# Side-chain swaps in a minibinder against a DUF1398 protein

The target is a DUF1398 domain-containing protein from Enterobacteriaceae.

Target sequence: MELQLMLNHFFERVRKDANFNAFLIDLEYNNIAYYIYFVATGNVKIITHAGHFISIKSNRKLIKVNSTPNTQLIKLTSAKHFLGEHSYEKYCTDLATAGVFKWIVELNPKTRQYWSKDNQLLYIENVIMPL

Starting binder sequence: MVYNDLSPEEREFLEEFKRKYPGGARRLKRFIEKVLGFDLNDPEFQVLFAQVLNLGEEEFEELLSADDPDVDDEEKREIREGRREYRRRRRR

Backbone model:
Amino acid sequence: MELQLMLNHFFERVRKDANFNAFLIDLEYNNIAYYIYFVATGNVKIITHAGHFISIKSNRKLIKVNSTPNTQLIKLTSAKHFLGEHSYEKYCTDLATAGVFKWIVELNPKTRQYWSKDNQLLYIENVIMPL
Amino acid sequence: MVYNDLSPEEREFLEEFKRKYPGGARRLKRFIEKVLGFDLNDPEFQVLFAQVLNLGEEEFEELLSADDPDVDDEEKREIREGRREYRRRRRR
């Protein structure tokens, strides 16, 4: 199976089952260094440790991203997302309202970083795994 | 850490697109800005440009209809042709 098809499956699965620990393990096994999720489009850029780019296209409509950051909303929606309290769609729309243009997940150390359209780091968190 | 959100191939294609279809490139930027609700600087446009060309057919045509039903058909033709070229060069 091509790596891109496998990655598509990993991203689709985690959005439905919220098993973030299994998802990150799968990415690490496939030599992924980090990925970038673009909130406006739903596109994902995935970068391997070898420096290769892999893109996952989206069939989602564009979402308006607010110009004014709101870090408190980022913290709240992230907490609810990882607790499974909000849908993936709600997570994305709340992040757009909070001014998040992209988020980046780095795998070593495992962090999630929220960035504005002006490339300002708005919030960074360790990836929290359910027990 | 330095994060790369645009491949060299995507940068090269954008510059080629802007040379070949300058009216289409300007119009596409306006369509994206209208949906997003803010003006795009050059790095933002470079990143979103390829992603928008990669939208599914329904979502792409909805984007092109968002501004004005009487919009210049030549600019839309340029955008559609450029999108077809992009997709031919990319496997997906």
């Amino acid at each position: 199976m091509e790596l891109q098809l496998m990655l598509n499956h990993f991203f689709e699965r985690v959005r439905k089952d919220a098993n973030f620990n299994a998802f990150l393990i799968d990415l690490e096994y496939n030599n992924i260094a980090y990925y970038i999720y673009f909130v406006a489009t739903g596109n994902v850029k995935i970068i391997t440790h070898a420096g290769h780019f892999i893109s996952i296209k989206s069939n989602r409509k564009l979402i308006k991203v607010n110009s004014t950051p709101n870090t408190q909303l980022i913290k709240l929606t992230s907490a609810k997302h990882f607790l499974g309290e909000h849908s993936y769609e709600k997570y994305c729309t709340d992040l757009a309202t909070a001014g998040v243009f992209k988020w980046i997940v780095e795998l070593n150390p495992k962090t999630r970083q929220y960035w504005s359209k002006d490339n300002q780091l708005l919030y960074i968190e360790n990836v929290i795994m359910p027990l | 850490m330095v994060y790369n959100d645009l491949s060299p191939e995507e940068r090269e294609f954008l510059e080629e697109f802007k040379r070949k279809y300058p009216g289409g490139a300007r119009r596409l930027k306006r369509f994206i800005e209208k949906v997003l609700g803010f003006d795009l600087n050059d790095p933002e446009f470079q990143v979103l440009f390829a992603q928008v060309l990669n939208l599914g057919e329904e979502e792409f045509e909805e984007l092109l209809s968002a501004d004005d039903p009487d919009v210049d058909d030549e600019e839309k033709r340029e955008i559609r042709e450029g999108r077809r070229e992009y997709r031919r060069r990319r496997r997906r």

All structures and outcomes here are computed predictions, and none has been tested experimentally.

## Tryptophan for Gly37, methionine for Glu62

The first candidate puts tryptophan in place of the binder's Gly37 and methionine in place of Glu62. It comes out behind the starting design, which remains the current lead. The loop glycine only grazes target Lys64, while the glutamate forms a salt bridge with target Lys61. The variant cannot be placed with confidence; crowding the loop or losing the charge pair could be responsible.

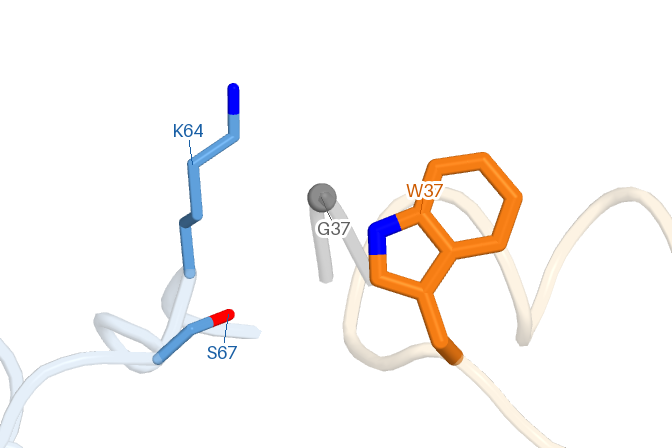
Tryptophan in place of Gly37, overlaid on the earlier design's pose near target Lys64 and Ser67, with the old side chain gray, the new one orange and target residues blue. Dashes in these pictures mark polar contacts in a single prediction; the text counts only contacts that most of the models share.

## Glutamate for Asn54, tryptophan for Leu55

Glutamate in place of Asn54, with tryptophan in place of Leu55, is predicted to be neutral and is not kept. Glutamate rests against target Lys57 as asparagine does, without forming a salt bridge. Tryptophan packs against target Leu62, which leucine only brushes, but brings no evident net gain.

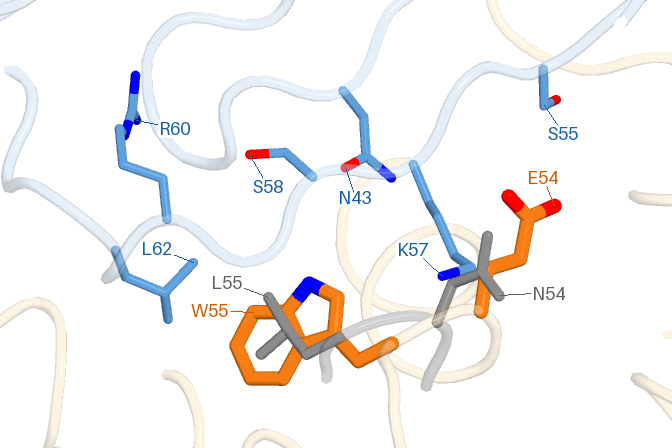
The swaps to Glu54 and Trp55, with target Lys57, Ser58 and Leu62.

## Lysine for Leu63

With lysine in place of Leu63, the prediction is essentially level and the current lead stays. Lysine lies more fully against target Leu62, presumably through its aliphatic stem. Gains elsewhere, including a backbone hydrogen bond to target Ser58, may be offset by lost packing on target Asn43, Asn59 and Lys117.

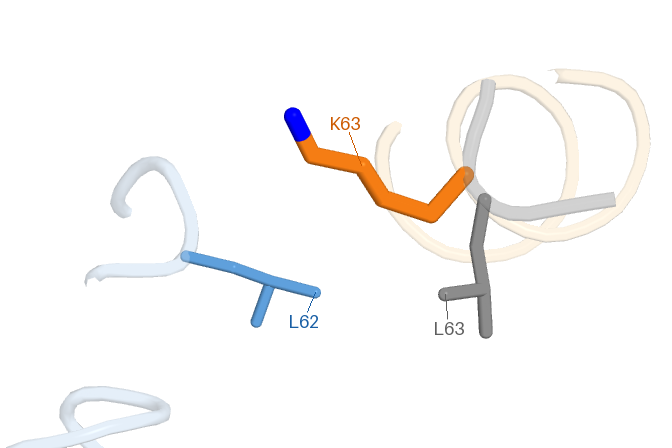
Lysine in place of Leu63, beside target Leu62.

## Aspartate for Val35

Aspartate in place of Val35 is predicted to be deleterious and is dropped. Valine, in the binder's second helix, packs against target Leu62; with aspartate, no reliable binding pose emerges. A carboxylate is probably costly to desolvate against this hydrophobic partner.

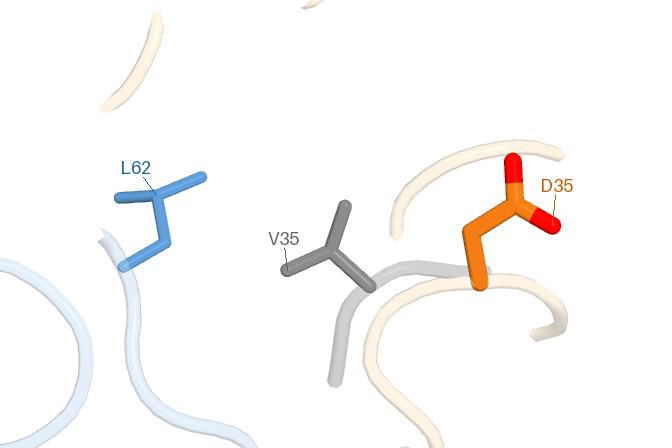
Aspartate in place of Val35, beside target Leu62.

## Alanine for Glu44, tryptophan for Gln51

This candidate carries alanine in place of Glu44 and tryptophan in place of Gln51, both in the third helix. It comes out far ahead in the prediction and becomes the current lead.

Glu44 forms a salt bridge with target Lys117 but also sits near the like-charged target Asp118. Alanine gives up both interactions and packs against target Phe101 and Lys117. Gln51 touches target Phe38 and Asn43 and hydrogen-bonds to target Thr41, whereas tryptophan spans target Thr41 and Leu62. Binder Val47 also reaches target Phe101. Relieved repulsion and better nonpolar packing are plausible causes, though neither swap can be credited alone.

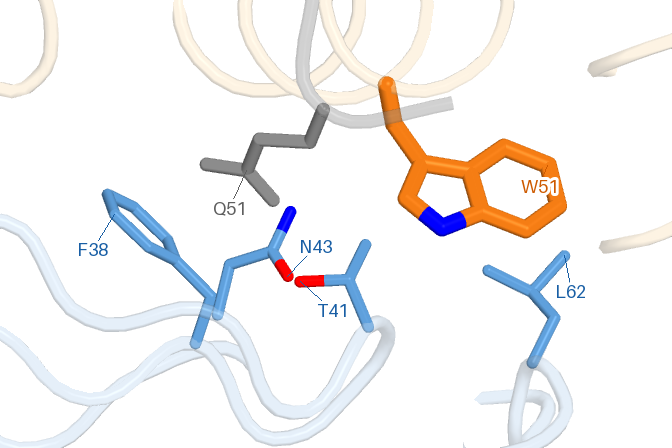
Tryptophan in place of Gln51, with target Phe38, Thr41, Asn43 and Leu62.

## Tyrosine for Leu48

Tyrosine in place of Leu48 falls behind in the prediction, so leucine stays. The ring keeps leucine's contact with target Phe101 and extends to target Ala40 and Thr41, but binder Leu36 loses its packing on target Leu62. The extra bulk may displace a useful neighbour.

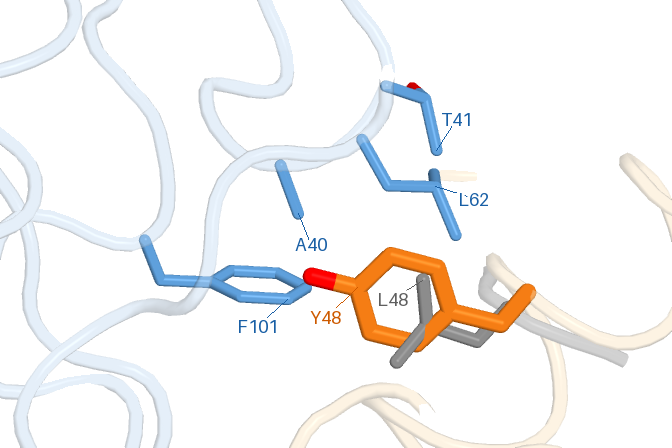
Tyrosine in place of Leu48, with target Ala40, Thr41, Leu62 and Phe101.

## Leucine for Ser7, glutamate for Asn41

Leucine in place of Ser7 and glutamate in place of Asn41 are together predicted to be strongly deleterious, and both are discarded. In the current lead, these loop residues respectively pack against target Phe53 and hydrogen-bond to the backbone of target Lys117. Glutamate lacks asparagine's side-chain donor, which may matter, but the variant's placement is too uncertain to show which swap does the harm.

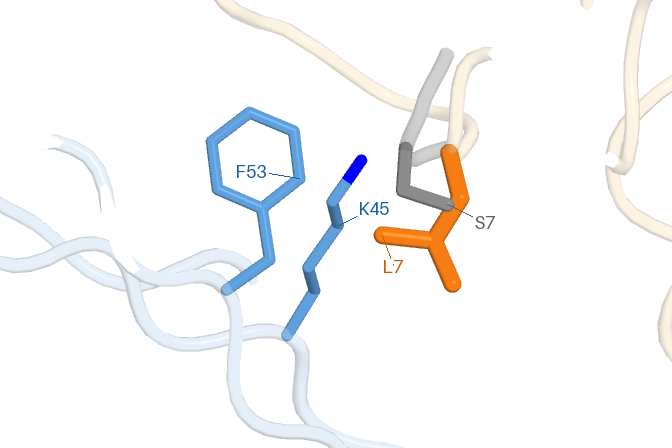
Leucine in place of Ser7, near target Lys45 and Phe53.

## Tyrosine for Trp51

Tyrosine in place of Trp51 makes no clear difference to the prediction, and tryptophan is retained. Both rings pack against target Thr41 and Leu62, suggesting that the larger indole is not specifically required.

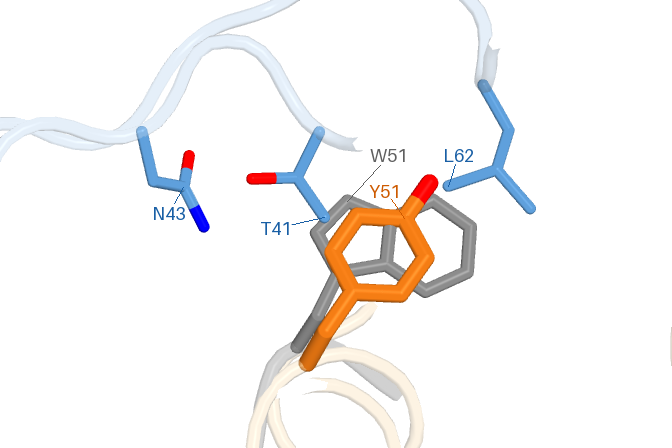
Tyrosine in place of Trp51, with target Thr41, Asn43 and Leu62.

## Aspartate for Asn54

Aspartate in place of Asn54 is predicted to be beneficial and joins the current lead. Simple packing against target Lys57 gives way to a hydrogen bond involving the backbone. A negative charge near lysine could also help, although the earlier glutamate, paired with Trp55, brings no gain.

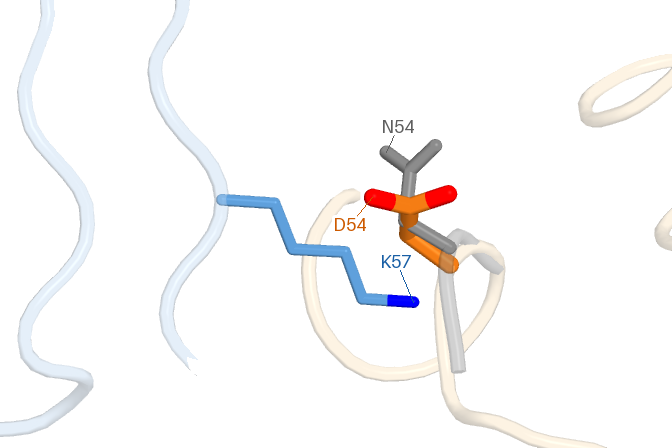
Aspartate in place of Asn54, beside target Lys57.

## Methionine for Phe38, phenylalanine for Pro43, asparagine for Trp51

The binder next receives methionine in place of Phe38, phenylalanine in place of Pro43 and asparagine in place of Trp51. The combination comes out ahead, and all three are carried forward.

Methionine gives up the ring's packing on target Phe101 and Lys117 and finds no stable partner. Phe43 keeps proline's contact with target Asn119 but not with Asp118. Asn51 leaves target Leu62, packs against target Phe38, Thr41 and Asn43, and makes a backbone-mediated hydrogen bond to the last. Binder Leu55 now covers target Leu62 and binder Leu36 reaches target Ala40, while Asp54 loses its hydrogen bond. The gain may reflect this repacking as a whole.

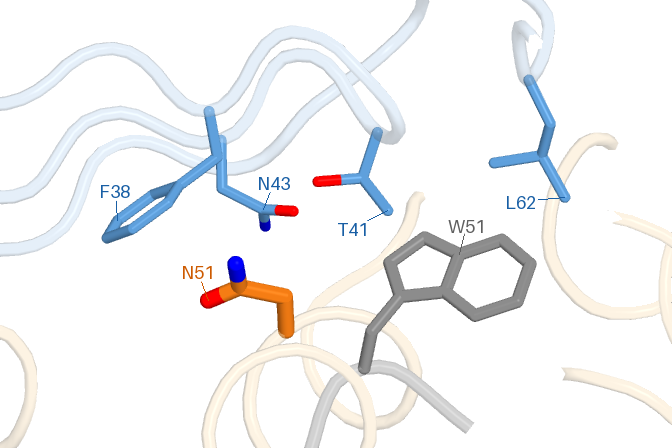
Asparagine in place of Trp51, with target Phe38, Thr41, Asn43 and Leu62.

## Phenylalanine for Leu6, asparagine for Leu55, tyrosine for Glu59

A candidate with phenylalanine in place of Leu6, asparagine in place of Leu55 and tyrosine in place of Glu59 comes out behind and is set aside. Position 6 remains marginal to the interface. Asn55 trades packing on target Leu62 for hydrogen bonds to target Asn43 and the Ser58 backbone, while position 59 moves from target Asn59 to Leu62. Binder Leu36, Asn51 and Leu63 all lose packing, for which the new polar bonds apparently do not compensate.

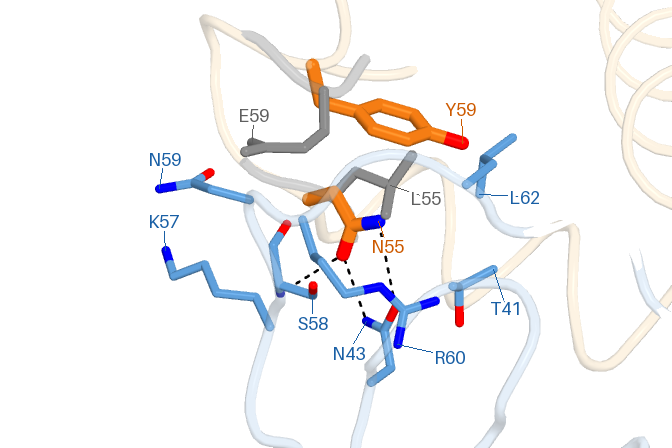
The swaps to Asn55 and Tyr59, with target Asn43, Ser58, Asn59 and Leu62.

## Glutamine for Glu59

Glutamine in place of Glu59, in the fourth helix, is predicted to be beneficial and gives a new current lead. It keeps glutamate's packing on target Asn59, adds target Leu62, and hydrogen-bonds to the backbone of target Thr41 and Arg60. An amide can donate to backbone carbonyls, which a carboxylate cannot, and this likely contributes. Binder Leu36 also gains packing on target Thr41 and a main-chain hydrogen bond with target Val65, though binder Gly56 loses one with target Ser58.

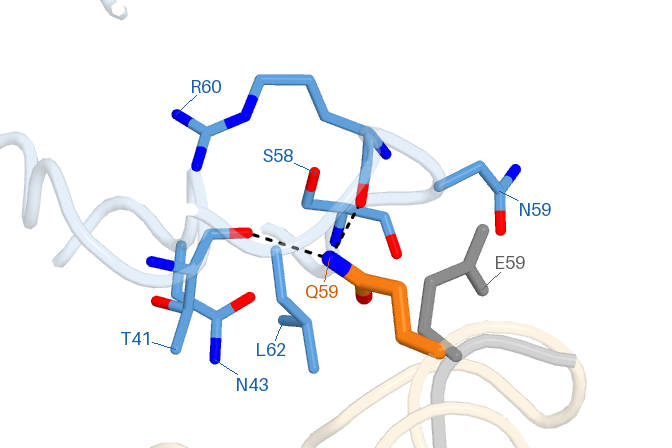
Glutamine in place of Glu59, with target Thr41, Asn59, Arg60 and Leu62.

## Glycine for Ser7, isoleucine for Val35, arginine for Leu36

Glycine in place of Ser7, isoleucine in place of Val35 and arginine in place of Leu36 leave the candidate far behind in the prediction, and none is kept. In the current lead, Ser7 meets target Phe53, Val35 meets target Leu62, and Leu36 nestles among target Ala40, Thr41 and Leu62. The variant has no dependable pose. Burying arginine in leucine's site is a likely problem, though the other swaps may contribute.

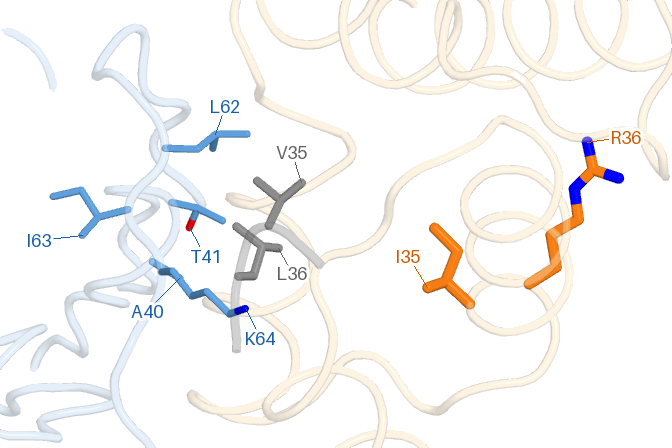
The swaps to Arg36 and Ile35, overlaid on the earlier design's pose near target Ala40, Thr41 and Leu62.

## Tryptophan for Ser7, phenylalanine for Leu40, threonine for Arg90

Tryptophan in place of Ser7, phenylalanine in place of Leu40 and threonine in place of Arg90 are jointly predicted to be deleterious, leaving the current lead unchanged. Trp7 spreads from target Phe53 onto Lys45, Ile54 and Ser55, and Phe40 adds target Phe101 to leucine's contact with Lys117. However, Thr90 loses arginine's hydrogen bond to target Ser55, and binder Leu36 slips off target Thr41. These losses may outweigh the wider aromatic coverage.

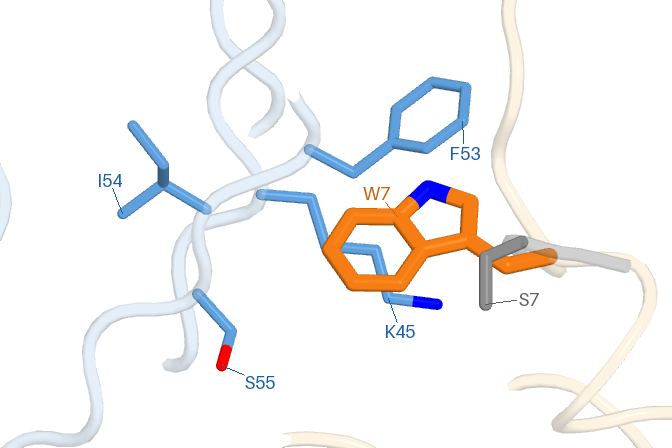
Tryptophan in place of Ser7, with target Lys45, Phe53, Ile54 and Ser55.

## Asparagine for Asp54

Restoring asparagine in place of Asp54 is predicted to be neutral, and aspartate stays. By now aspartate forms a salt bridge with target Lys57, whereas asparagine only skims target Asn43, Ser55 and Lys57. The contacts do not explain the tie, but the earlier advantage of aspartate seems to depend on its surroundings.

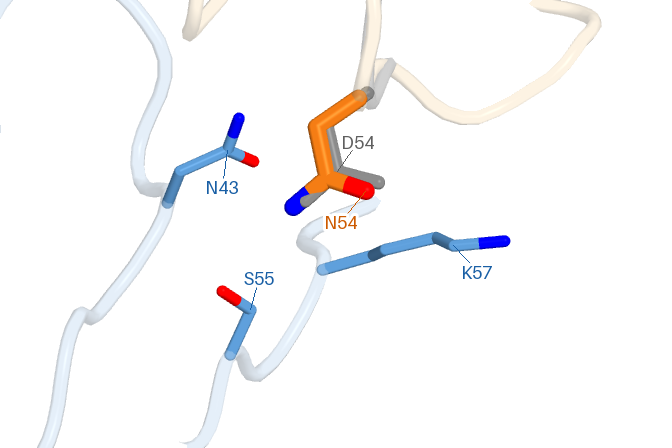
Asparagine in place of Asp54, with target Asn43, Ser55 and Lys57.

## Methionine for Val35

Methionine in place of Val35 comes out behind and is not adopted. It packs against target Leu62 as valine does, but neighbouring Leu36 loses contact with target Thr41. Hydrophobicity alone seems insufficient here; the longer chain may disturb the fit.

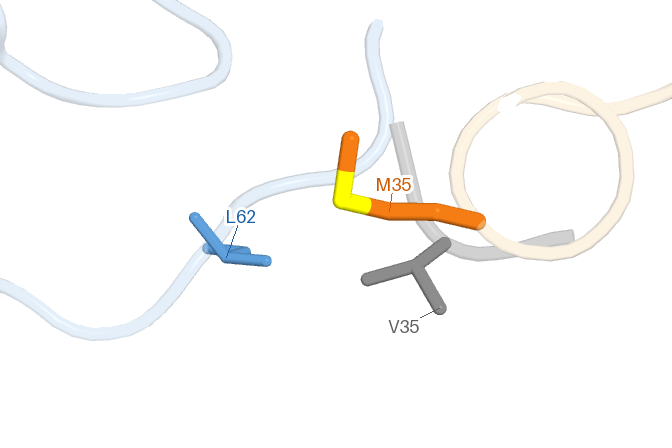
Methionine in place of Val35, beside target Leu62.

## The final design and what the target favors

The best design overall is the one that introduces Gln59, and it also carries Met38, Phe43, Ala44, Asn51 and Asp54. It comes out far ahead of the start, with a confidently predicted interface.

Final binder sequence: MVYNDLSPEEREFLEEFKRKYPGGARRLKRFIEKVLGMDLNDFAFQVLFANVLDLGEEQFEELLSADDPDVDDEEKREIREGRREYRRRRRR

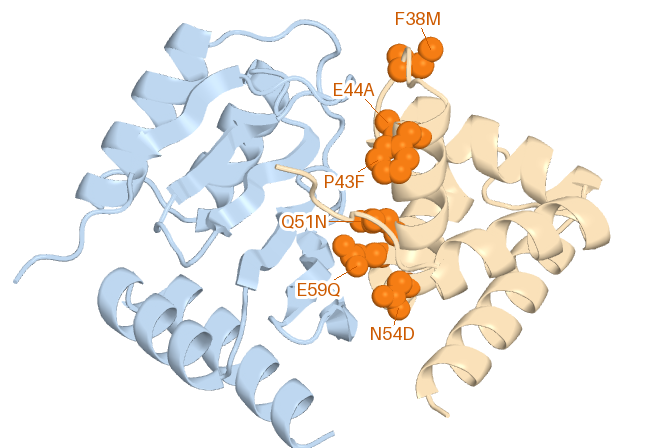
The final complex, with the target pale blue, the binder pale orange and side chains that differ from the start as orange spheres.

The predictions favor aliphatic packing around target Leu62, supplied by binder Val35, Leu36, Leu55 and Leu63, with Leu36 also reaching target Ala40 and Thr41. Beside this cluster they favor an amide at binder position 59, able to bond to the target backbone. Target Phe101 is covered by binder Ala44, Val47 and Leu48. Position 51 accepts either an aromatic ring or a small amide against target Thr41, and aspartate at position 54 suits target Lys57 without being essential.

The binder's N-terminal segment provides another modelled anchor. Tyr3 packs among target Tyr34, Ile104 and Trp115 and hydrogen-bonds to target Glu106 and Gln113, while binder Asp5 and Glu10 pair with target Lys102 and Lys45. These residues are never varied, so their importance is inferred from contacts alone.

The predictions disfavor aspartate or methionine at binder position 35 and tyrosine at position 48. Arginine at position 36 and replacements of Ser7 also warrant caution, though they appear only in combination with other swaps. Added bulk that loosens Leu36 from the target repeatedly accompanies a poorer prediction, even when it creates contacts of its own.